Interviewer: The surface this binder covers on RecX, a regulatory protein from Coriobacteriales, spans several helices and their connecting loops, with a hydrophobic patch among many arginines.

The target sequence: MESWELKLPKRGEARLGARKPRAELVLSEEGSERKLSIPVMVAKRLKGISEERPWVADSTLSLMEVERELERRCCSERAEALLNRRDYSTVEMRSKLLDDGFYAPIIDEYLRRASDVGLLDDARYADAFIRSKVASGWGERKVSAALRVRGIDASGLDGWPYEYFDEDGEYERALEIASRKTFSERNRFSKVVRFVMGRGFSATVAYDVAHRICDDEE

The starting minibinder, 93 residues long: GDEDEEDQFKGNNKEDDPEVAEADRRRARELNAKRKAGTLTAAERKELAQLLPREYARLHRQLGNSTDPAEKAELRAQIAEVLLVLQEVILEL

This is the structural model for those sequences.
């Protein structure tokens, strides 16, 4: 291998619909040129190493393996930073690391290892998510839909739904949330029903709440 | 005392028991000292890999229940320490 060069993306270079811009590692050997698209954070690490200690790679393949090992480390470090801030579902973590520009096989190996030891645990994530959203006034349907977006089938969770949703308490939760809102008088009953159902509560609960709020002539 | 069983985190109630949590932390400290000394066995590495995610989960439950910025900063520092050790242990399994 005769030379190599790192080309960092310019600020604001992202294209519409593309993931984050990547750096380019250009390898020149005997008049041929190879280009490898790599995450910017990997490129910066590689550049830093080369400035501290000049290195000699005996082939294009040797340098590519060094890049992959750096990429594995950067992927782990990035995942640690994310997990320090909050817990993640496996699908969420995968999406974040893909958006950061990491190579999918490297991501998938990390996810497998992290899941094997319980660092990533969709059941743990879901339990915390459900409890947080119930406390925020979400009904069962809305919580279930939000979990699905995050790659989790609520029906497969231990204790779903009865450990999270007290059937006797759902009306009172919905009534409290709806009572904090001001509904205009035009079509007020329907507006209350739509609001309560939009929060993920059953139609029965929504109609009961709408009757309570709208029945009164106070 | 224990956190209220009807708190925001259902979790594994055994793992949040103060006596269980302290025993786990004591064992994890012992195993991590062996790791630093280079005397950790393969079986002990697996044991440490099981203890650290439990501590991660406990710390995040505490973080989620906290409203004090200083306490949050300390909890994040403890989470960072657990994650650092766990990542090294994971890479060797």
């Amino acid at each position: 291998m005769e030379s190599w060069e790192l080309k960092l993306p310019k600020r604001g270079e992202a294209r519409l619909g593309a993931r984050k811009p990547r750096a380019e590692l250009v390898l020149s050997e005997e008049g041929s040129e190879r280009k490898l698209s790599i995450p910017v954070m990997v490129a910066k690490r590689l550049k830093g190493i080369s400035e501290e200690r000049p290195w000699v790679a005996d082939s294009t393949l040797s340098l590519m393996e060094v890049e992959r090992e750096l990429e594995r480390r950067c992927c782990s470090e990035r995942a640690e930073a994310l997990l320090n801030r909050r817990d993640y579902s496996t699908v969420e973590m995968r999406s974040k690391l893909l958006d950061d520009g990491f190579y999918a096989p490297i991501i998938d190996e990390y996810l497998r290892r992290a899941s094997d030891v319980g660092l990533l645990d969709d059941a743990r994530y879901a339990d915390a998510f459900i409890r947080s959203k119930v406390a925020s006034g979400w009904g069962e349907r809305k919580v279930s839909a939000a979990l699905r977006v995050r790659g989790i089938d609520a029906s497969g969770l231990d204790g779903w739904p009865y450990e999270y949703f007290d059937e006797d308490g759902e009306y009172e939760r919905a009534l409290e949330i709806a009572s904090r809102k001001t509904f205009s008088e035009r079509n007020r009953f329907s507006k209350v029903v739509r609001f309560v159902m939009g929060r993920g509560f059953s139609a029965t609960v929504a109609y009961d709440v709408a009757h309570r709020i709208c029945d009164d002539e106070e | 005392g224990d956190e209220d069983e009807e708190d925001q985190f259902k979790g594994n109630n055994k793992e949040d028991d103060p006596e269980v949590a302290e025993a786990d932390r004591r064992r994890a400290r012992e195993l991590n000292a062996k790791r630093k000394a280079g005397t950790l066995t393969a079986a002990e590495r697996k044991e440490l890999a099981q203890l650290l995610p439990r501590e991660y989960a406990r710390l995040h439950r505490q973080l989620g229940n906290s409203t004090d910025p200083a306490e949050k900063a300390e909890l994040r520092a403890q989470i960072a320490e657990v994650l650092l050790v766990l990542q090294e242990v994971i890479l060797e399994l």

Designer: All structures and outcomes here are computed rather than measured, so every effect on binding is a prediction. Each step alters the running best binder, and its substitutions carry forward only if it ranks higher.

Interviewer: Take Q8E, A80L and L83K. Binder Gln8 has no steady contact, Ala80 grazes target Asn84, and binder Leu83 rests against target Glu80, Leu83 and Asn84. Would these likely compromise the binder's hold?

Designer: Yes, the predicted hold weakens. Lys83 hydrogen-bonds to the target's Leu83 backbone, but the pose shifts and binder Tyr56 loses that same residue. A charge probably suits this hydrophobic spot poorly, though its effect isn't isolated.

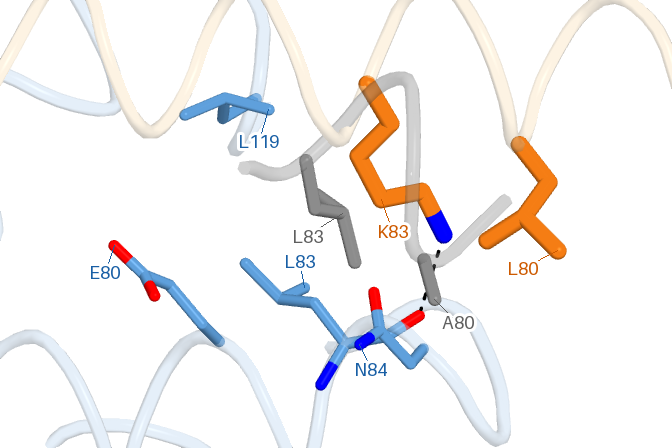
L83K and A80L near target Glu80, Leu83 and Asn84, with old side chains gray, new ones orange and target residues blue. Only one of the repeated predictions is pictured each time, with dashes for its possible hydrogen bonds; the text counts only contacts that most of the models share.

Interviewer: Binder Tyr56 bonds to the target's Leu83 backbone and lies against its Leu83, Leu119 and Arg124; binder Arg76 bonds to target Asn84 and Arg85. Categorise Y56M with R76Y: affinity-enhancing, affinity-reducing or affinity-neutral.

Designer: Strongly affinity-reducing, as modelled. The pose shifts, and Met56 keeps only target Leu119, while Tyr76 still reaches both partners. Losing the ring and hydroxyl at 56 plausibly matters.

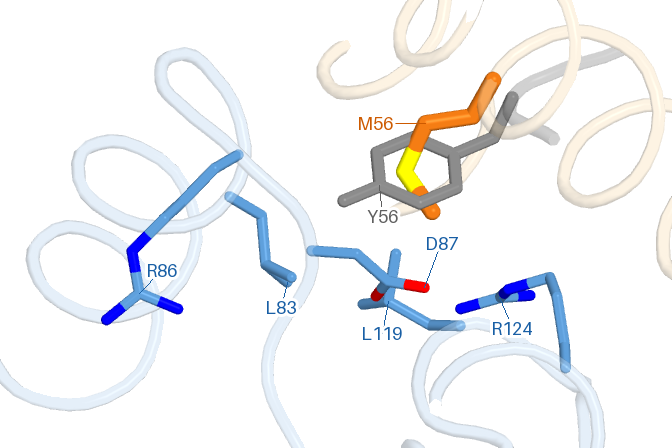
Y56M beside target Leu83, Leu119 and Arg124.

Interviewer: G11H, Y56R and L63K replace that tyrosine and two residues without steady contacts. Does this variant improve binding?

Designer: No, a large predicted regression. No reliable bound arrangement emerges, so contacts cannot explain it.

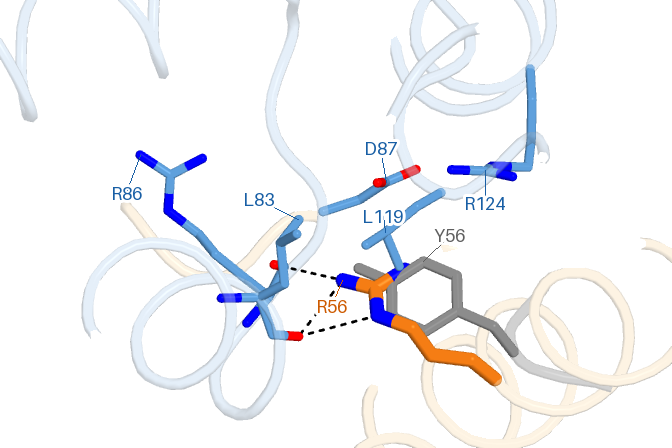
Y56R with target Leu83, Asp87 and Arg124.

Interviewer: Binder Lys10 meets target Arg131 and salt-bridges Glu163; binder Gln87 touches target Glu80 and bonds to Tyr110. State whether K10A with Q87E is favourable or unfavourable.

Designer: Unfavourable, by prediction. Ala10 loses the salt bridge, and Glu87 trades target Tyr110 for Ser76 while sitting near Glu80, which may repel it.

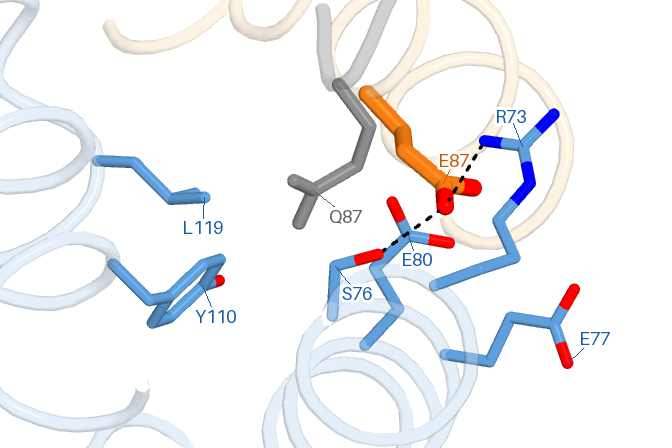
Q87E among target Ser76, Glu80 and Tyr110.

Interviewer: Binder Asp7 grazes target Arg131, His60 contacts target Leu83 and Arg86, and Leu91's backbone bonds to target Arg113. Would D7Q, H60E and L91H make the binder better?

Designer: Probably not; it looks far worse, with no dependable pose. Glutamate at 60 may be a poor partner for backbone carbonyls, but that is conjecture.

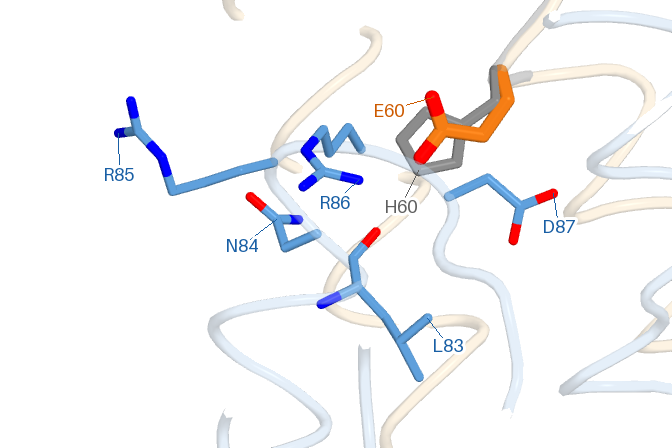
H60E, overlaid on the earlier pose, near target Leu83 and Arg86.

Interviewer: F9D, Y56S and L91W change binder Phe9, which lacks steady contacts, plus that same tyrosine and leucine. Does the variant lose or gain affinity relative to the running best?

Designer: It loses much predicted affinity. Trp91 bonds to target Ser76, but Asp9 and Ser56 hold nothing steadily. Serine is probably too short to replace tyrosine.

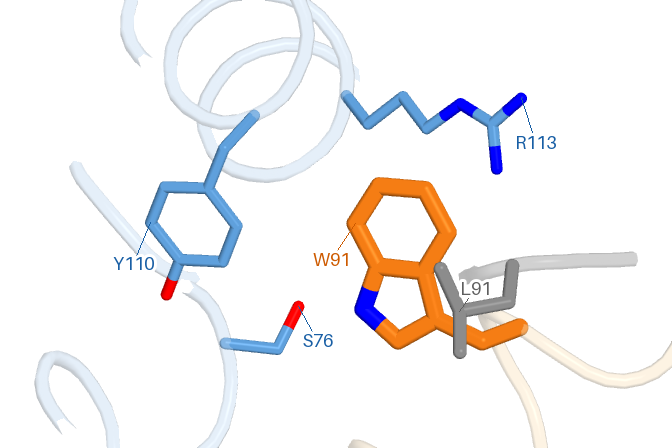
L91W near target Ser76, Tyr110 and Arg113.

Interviewer: Binder Asp7 and Ala57 only brush target Arg131 and Arg124, respectively. Would D7H with A57D likely compromise the hold?

Designer: Yes, severely, in the prediction. His7 meets target Phe129, and Asp57 meets target Arg124, which binder Tyr56 loses. Despite its complementary charge, aspartate may disturb the tyrosine's packing.

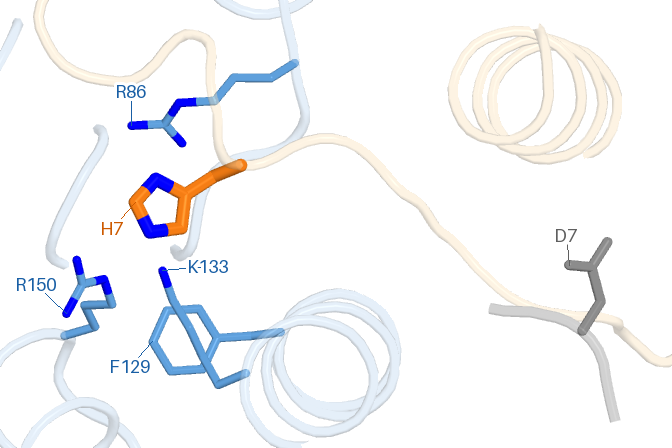
D7H near target Phe129, with the old binder overlaid on the new pose.

Interviewer: K10G with Y56R replaces the salt-bridging lysine and the tyrosine lying against target Leu119. Which category fits?

Designer: Affinity-reducing, as computed. Gly10 makes no steady contact. Arg56 bonds to target backbone and salt-bridges target Asp87, but loses Leu119 and approaches positive Arg124. The polar gains apparently cannot cover the losses.

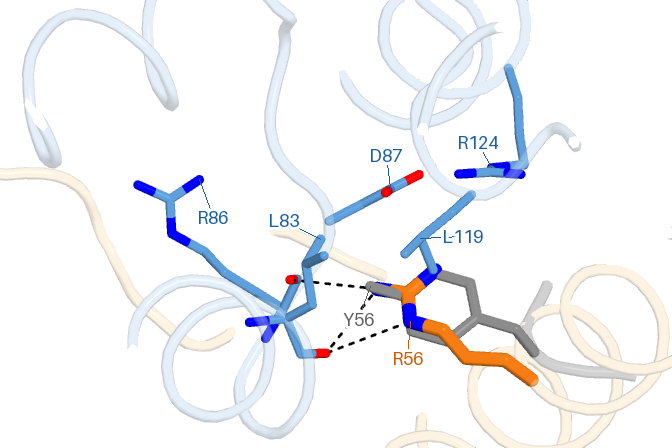
Y56R among target Asp87, Leu119 and Arg124.

Interviewer: Binder Gln8 and Leu63 lack steady contacts, while Ile90 touches target Arg113 and Val117. Do Q8M, L63I and I90L represent an improvement?

Designer: Yes, a predicted improvement, and all three carry forward. Leu90 rests on target Val117, Met8 and Ile63 find no partner, and binder Tyr56 gains a bond to the target's Arg86 backbone. Subtle reseating may be responsible.

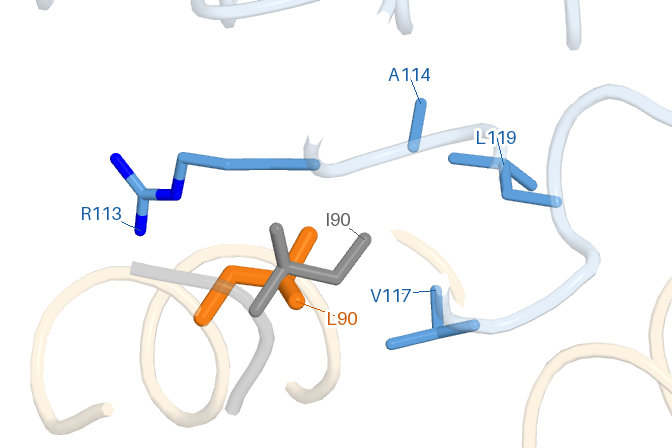
I90L beside target Arg113 and Val117.

Interviewer: Next are M8Q, A57P and H60R. Binder Met8 is unengaged, Ala57 touches target Arg124, and His60 contacts target Leu83 and Arg86. Favourable or unfavourable?

Designer: Favourable in the model, so this becomes the running best. The pose shifts: Arg60 bonds to the backbone of target Asn84 and Arg85, Pro57 keeps target Arg124, and binder Gln8 and Phe9 reach target Asp87 and Ala128. Arginine's long reach and multiple donors probably suit that backbone, though credit is shared.

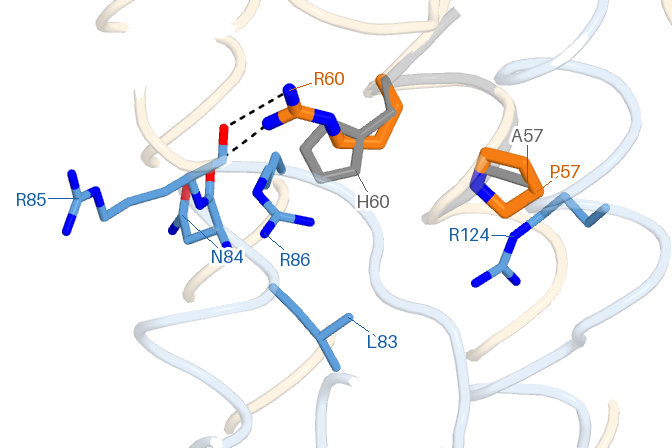
H60R and A57P near target Asn84, Arg85 and Arg124.

Interviewer: Binder Ala49 and Leu90 now just skim target Val117, the leucine also skimming target Arg113. Would A49K with L90M make the binder better?

Designer: Probably not; it looks worse. Lys49 lies against target Val117 and Met90 against target Arg113, so the contacts offer no clear explanation.

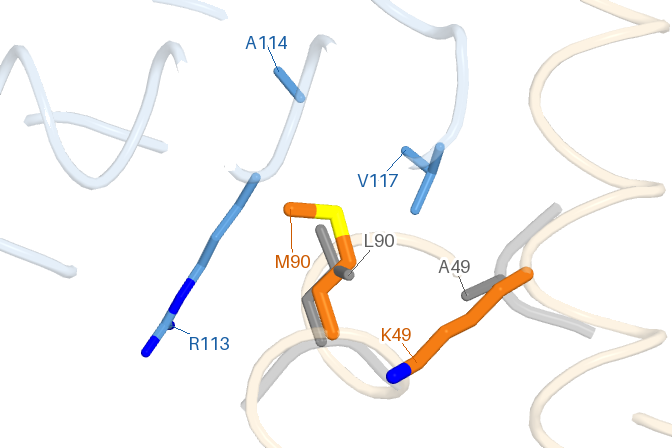
L90M and A49K beside target Arg113 and Val117.

Interviewer: Binder Asp2 sits near target Glu92, Ala80 grazes target Asn84, and Gln87 touches target Ser76. Do D2Y, A80R and Q87K lose or gain affinity?

Designer: Neither, by prediction, so they are dropped. Tyr2 settles against target Tyr125, Phe129 and their neighbours, Lys87 salt-bridges target Glu77, and Arg80 adds little. Repulsion between Lys87 and target Arg73 may offset the gains.

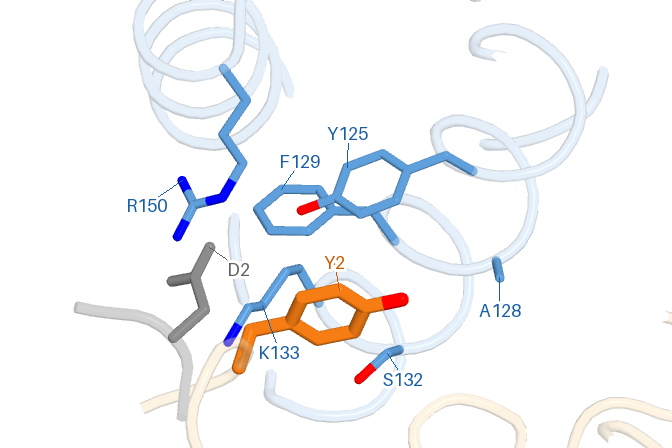
D2Y near target Tyr125 and Phe129, with the old binder overlaid on the new pose.

Interviewer: Binder Pro53 covers target Val117 and Leu119, Tyr56 bonds to target Leu83 and Arg86, and Arg76 to target Asn84. Would P53W, Y56Q and R76N likely compromise the hold?

Designer: Yes, the expected hold is far weaker, with no trustworthy pose. Crowding at 53 and losing the ring at 56 are both plausible causes.

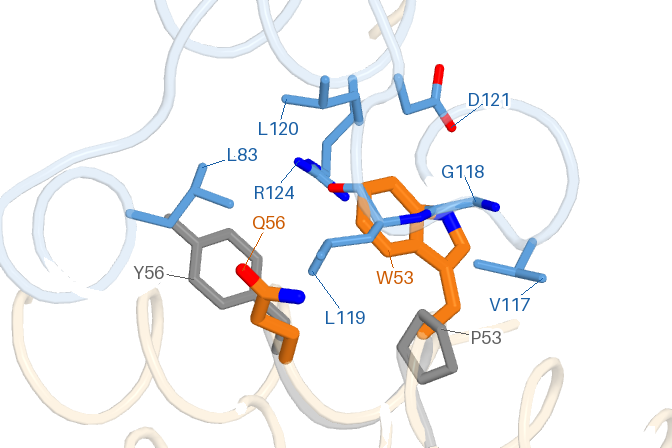
Y56Q and P53W, overlaid on the earlier pose, near target Val117 and Leu119.

Interviewer: Categorise E5D, P53Y and I79S. They replace the binder's unengaged Glu5, that same proline, and Ile79, which touches target Asn84.

Designer: Sharply affinity-reducing in the prediction, again without a convincing pose. A large ring at 53 may not fit, though the other substitutions could contribute.

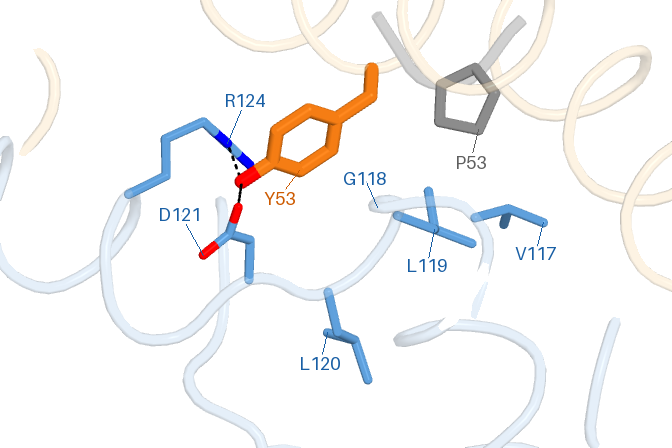
P53Y beside target Val117, Gly118 and Leu119.

Interviewer: Binder Lys14 salt-bridges target Asp127, Arg60 bonds to target backbone, and Ile79 meets target Asn84. Do K14N, R60S and I79N improve binding?

Designer: No, a modelled regression. Ser60 loses steady contact, and both asparagines only brush the old partners, suggesting lost reach and packing.

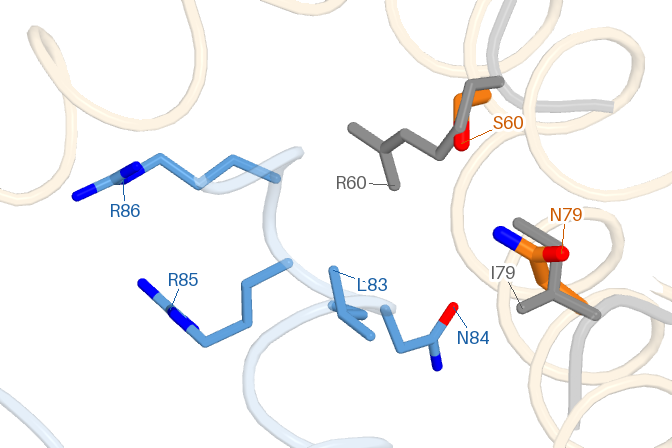
R60S and I79N near target Asn84 and Arg85.

Interviewer: Binder Pro53 rests on target Val117 and Leu119, while binder Leu84 has no steady partner. Is P53A with L84K favourable or unfavourable?

Designer: Favourable, as predicted, and both join the running best. Ala53 adds target Gly118, binder Ala49 and Gln50 settle onto target Val117, and Lys84 grazes target Glu80. Alanine may let the helix sit more snugly.

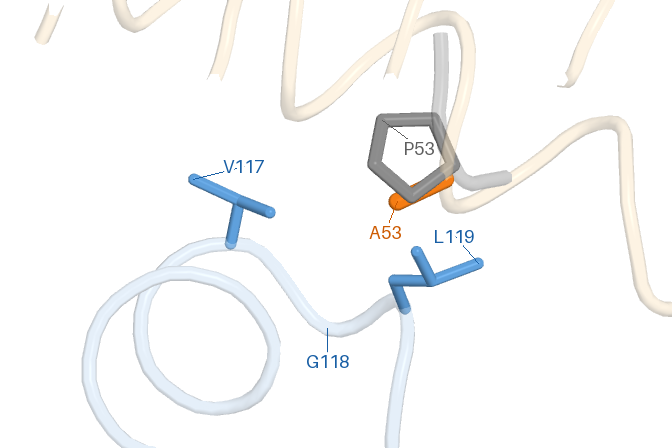
P53A beside target Val117, Gly118 and Leu119.

Interviewer: Binder Asp2 is unengaged, Phe9 touches target Asp87 and Ala128, and Ile79 now grazes target Asn84. Would D2F, F9W and I79H make the binder better?

Designer: Probably not; it looks unchanged, and the running best stands. Phe2 reaches target Arg86 and Phe129, Trp9 adds target Arg124, and His79 bonds to target Asn84. Why these bring no benefit is unclear.

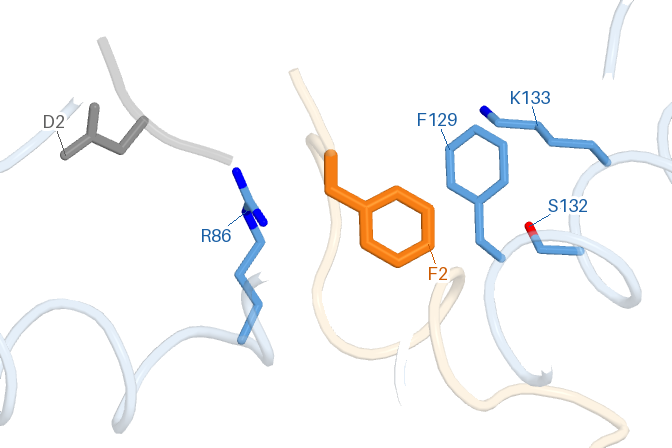
D2F near target Arg86 and Phe129, with the old binder overlaid on the new pose.

Interviewer: D4Q, F9Y and P57Y replace binder Asp4, which brushes target Arg85, that same phenylalanine, and Pro57, against target Arg124. Is affinity lost or gained?

Designer: Neither gain nor loss is predicted. Both tyrosines bond to target Asp87, but binder Gln8 lets go of it, so contacts may simply be exchanged.

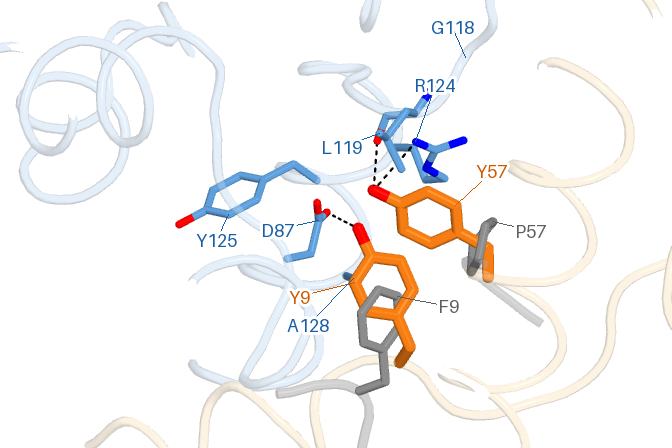
F9Y and P57Y among target Asp87, Arg124 and Ala128.

Interviewer: Which design ranks best overall?

Designer: The one carrying P53A, A57P, H60R, L63I, L84K and I90L, with position 8 back to glutamine. It ranks far above the start, with a confidently predicted interface.

Its sequence: GDEDEEDQFKGNNKEDDPEVAEADRRRARELNAKRKAGTLTAAERKELAQLLAREYPRLRRQIGNSTDPAEKAELRAQIAEVLKVLQEVLLEL

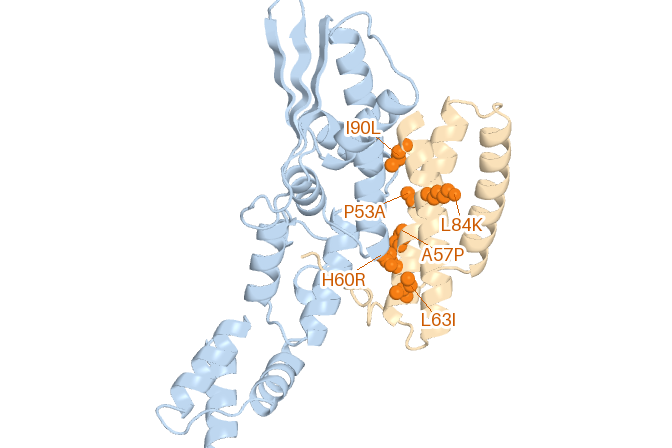
The whole complex, with the target pale blue, the binder pale orange and side chains differing from the start as orange spheres.

Interviewer: What does this target want from a binder?

Designer: Since substitutions come in groups, individual preferences are inferences. The predictions favour tyrosine at binder position 56, covering target Leu83 and Leu119 while bonding to backbone, and a long hydrogen-bond donor such as arginine at 60. They favour small residues at 49 and 53 beside target Val117, leucines at 83, 86 and 90 along the hydrophobic patch, and an aromatic ring at 9. Proline suits 57 and glutamine suits 87, though both tolerate an alternative.

They disfavour replacing binder Tyr56, large rings at 53, acids at 57, 60 or 87, lysine at 83, and small polar residues at 60 or 79. Extra aromatic contacts from the binder's opening loop bring no evident predicted gain.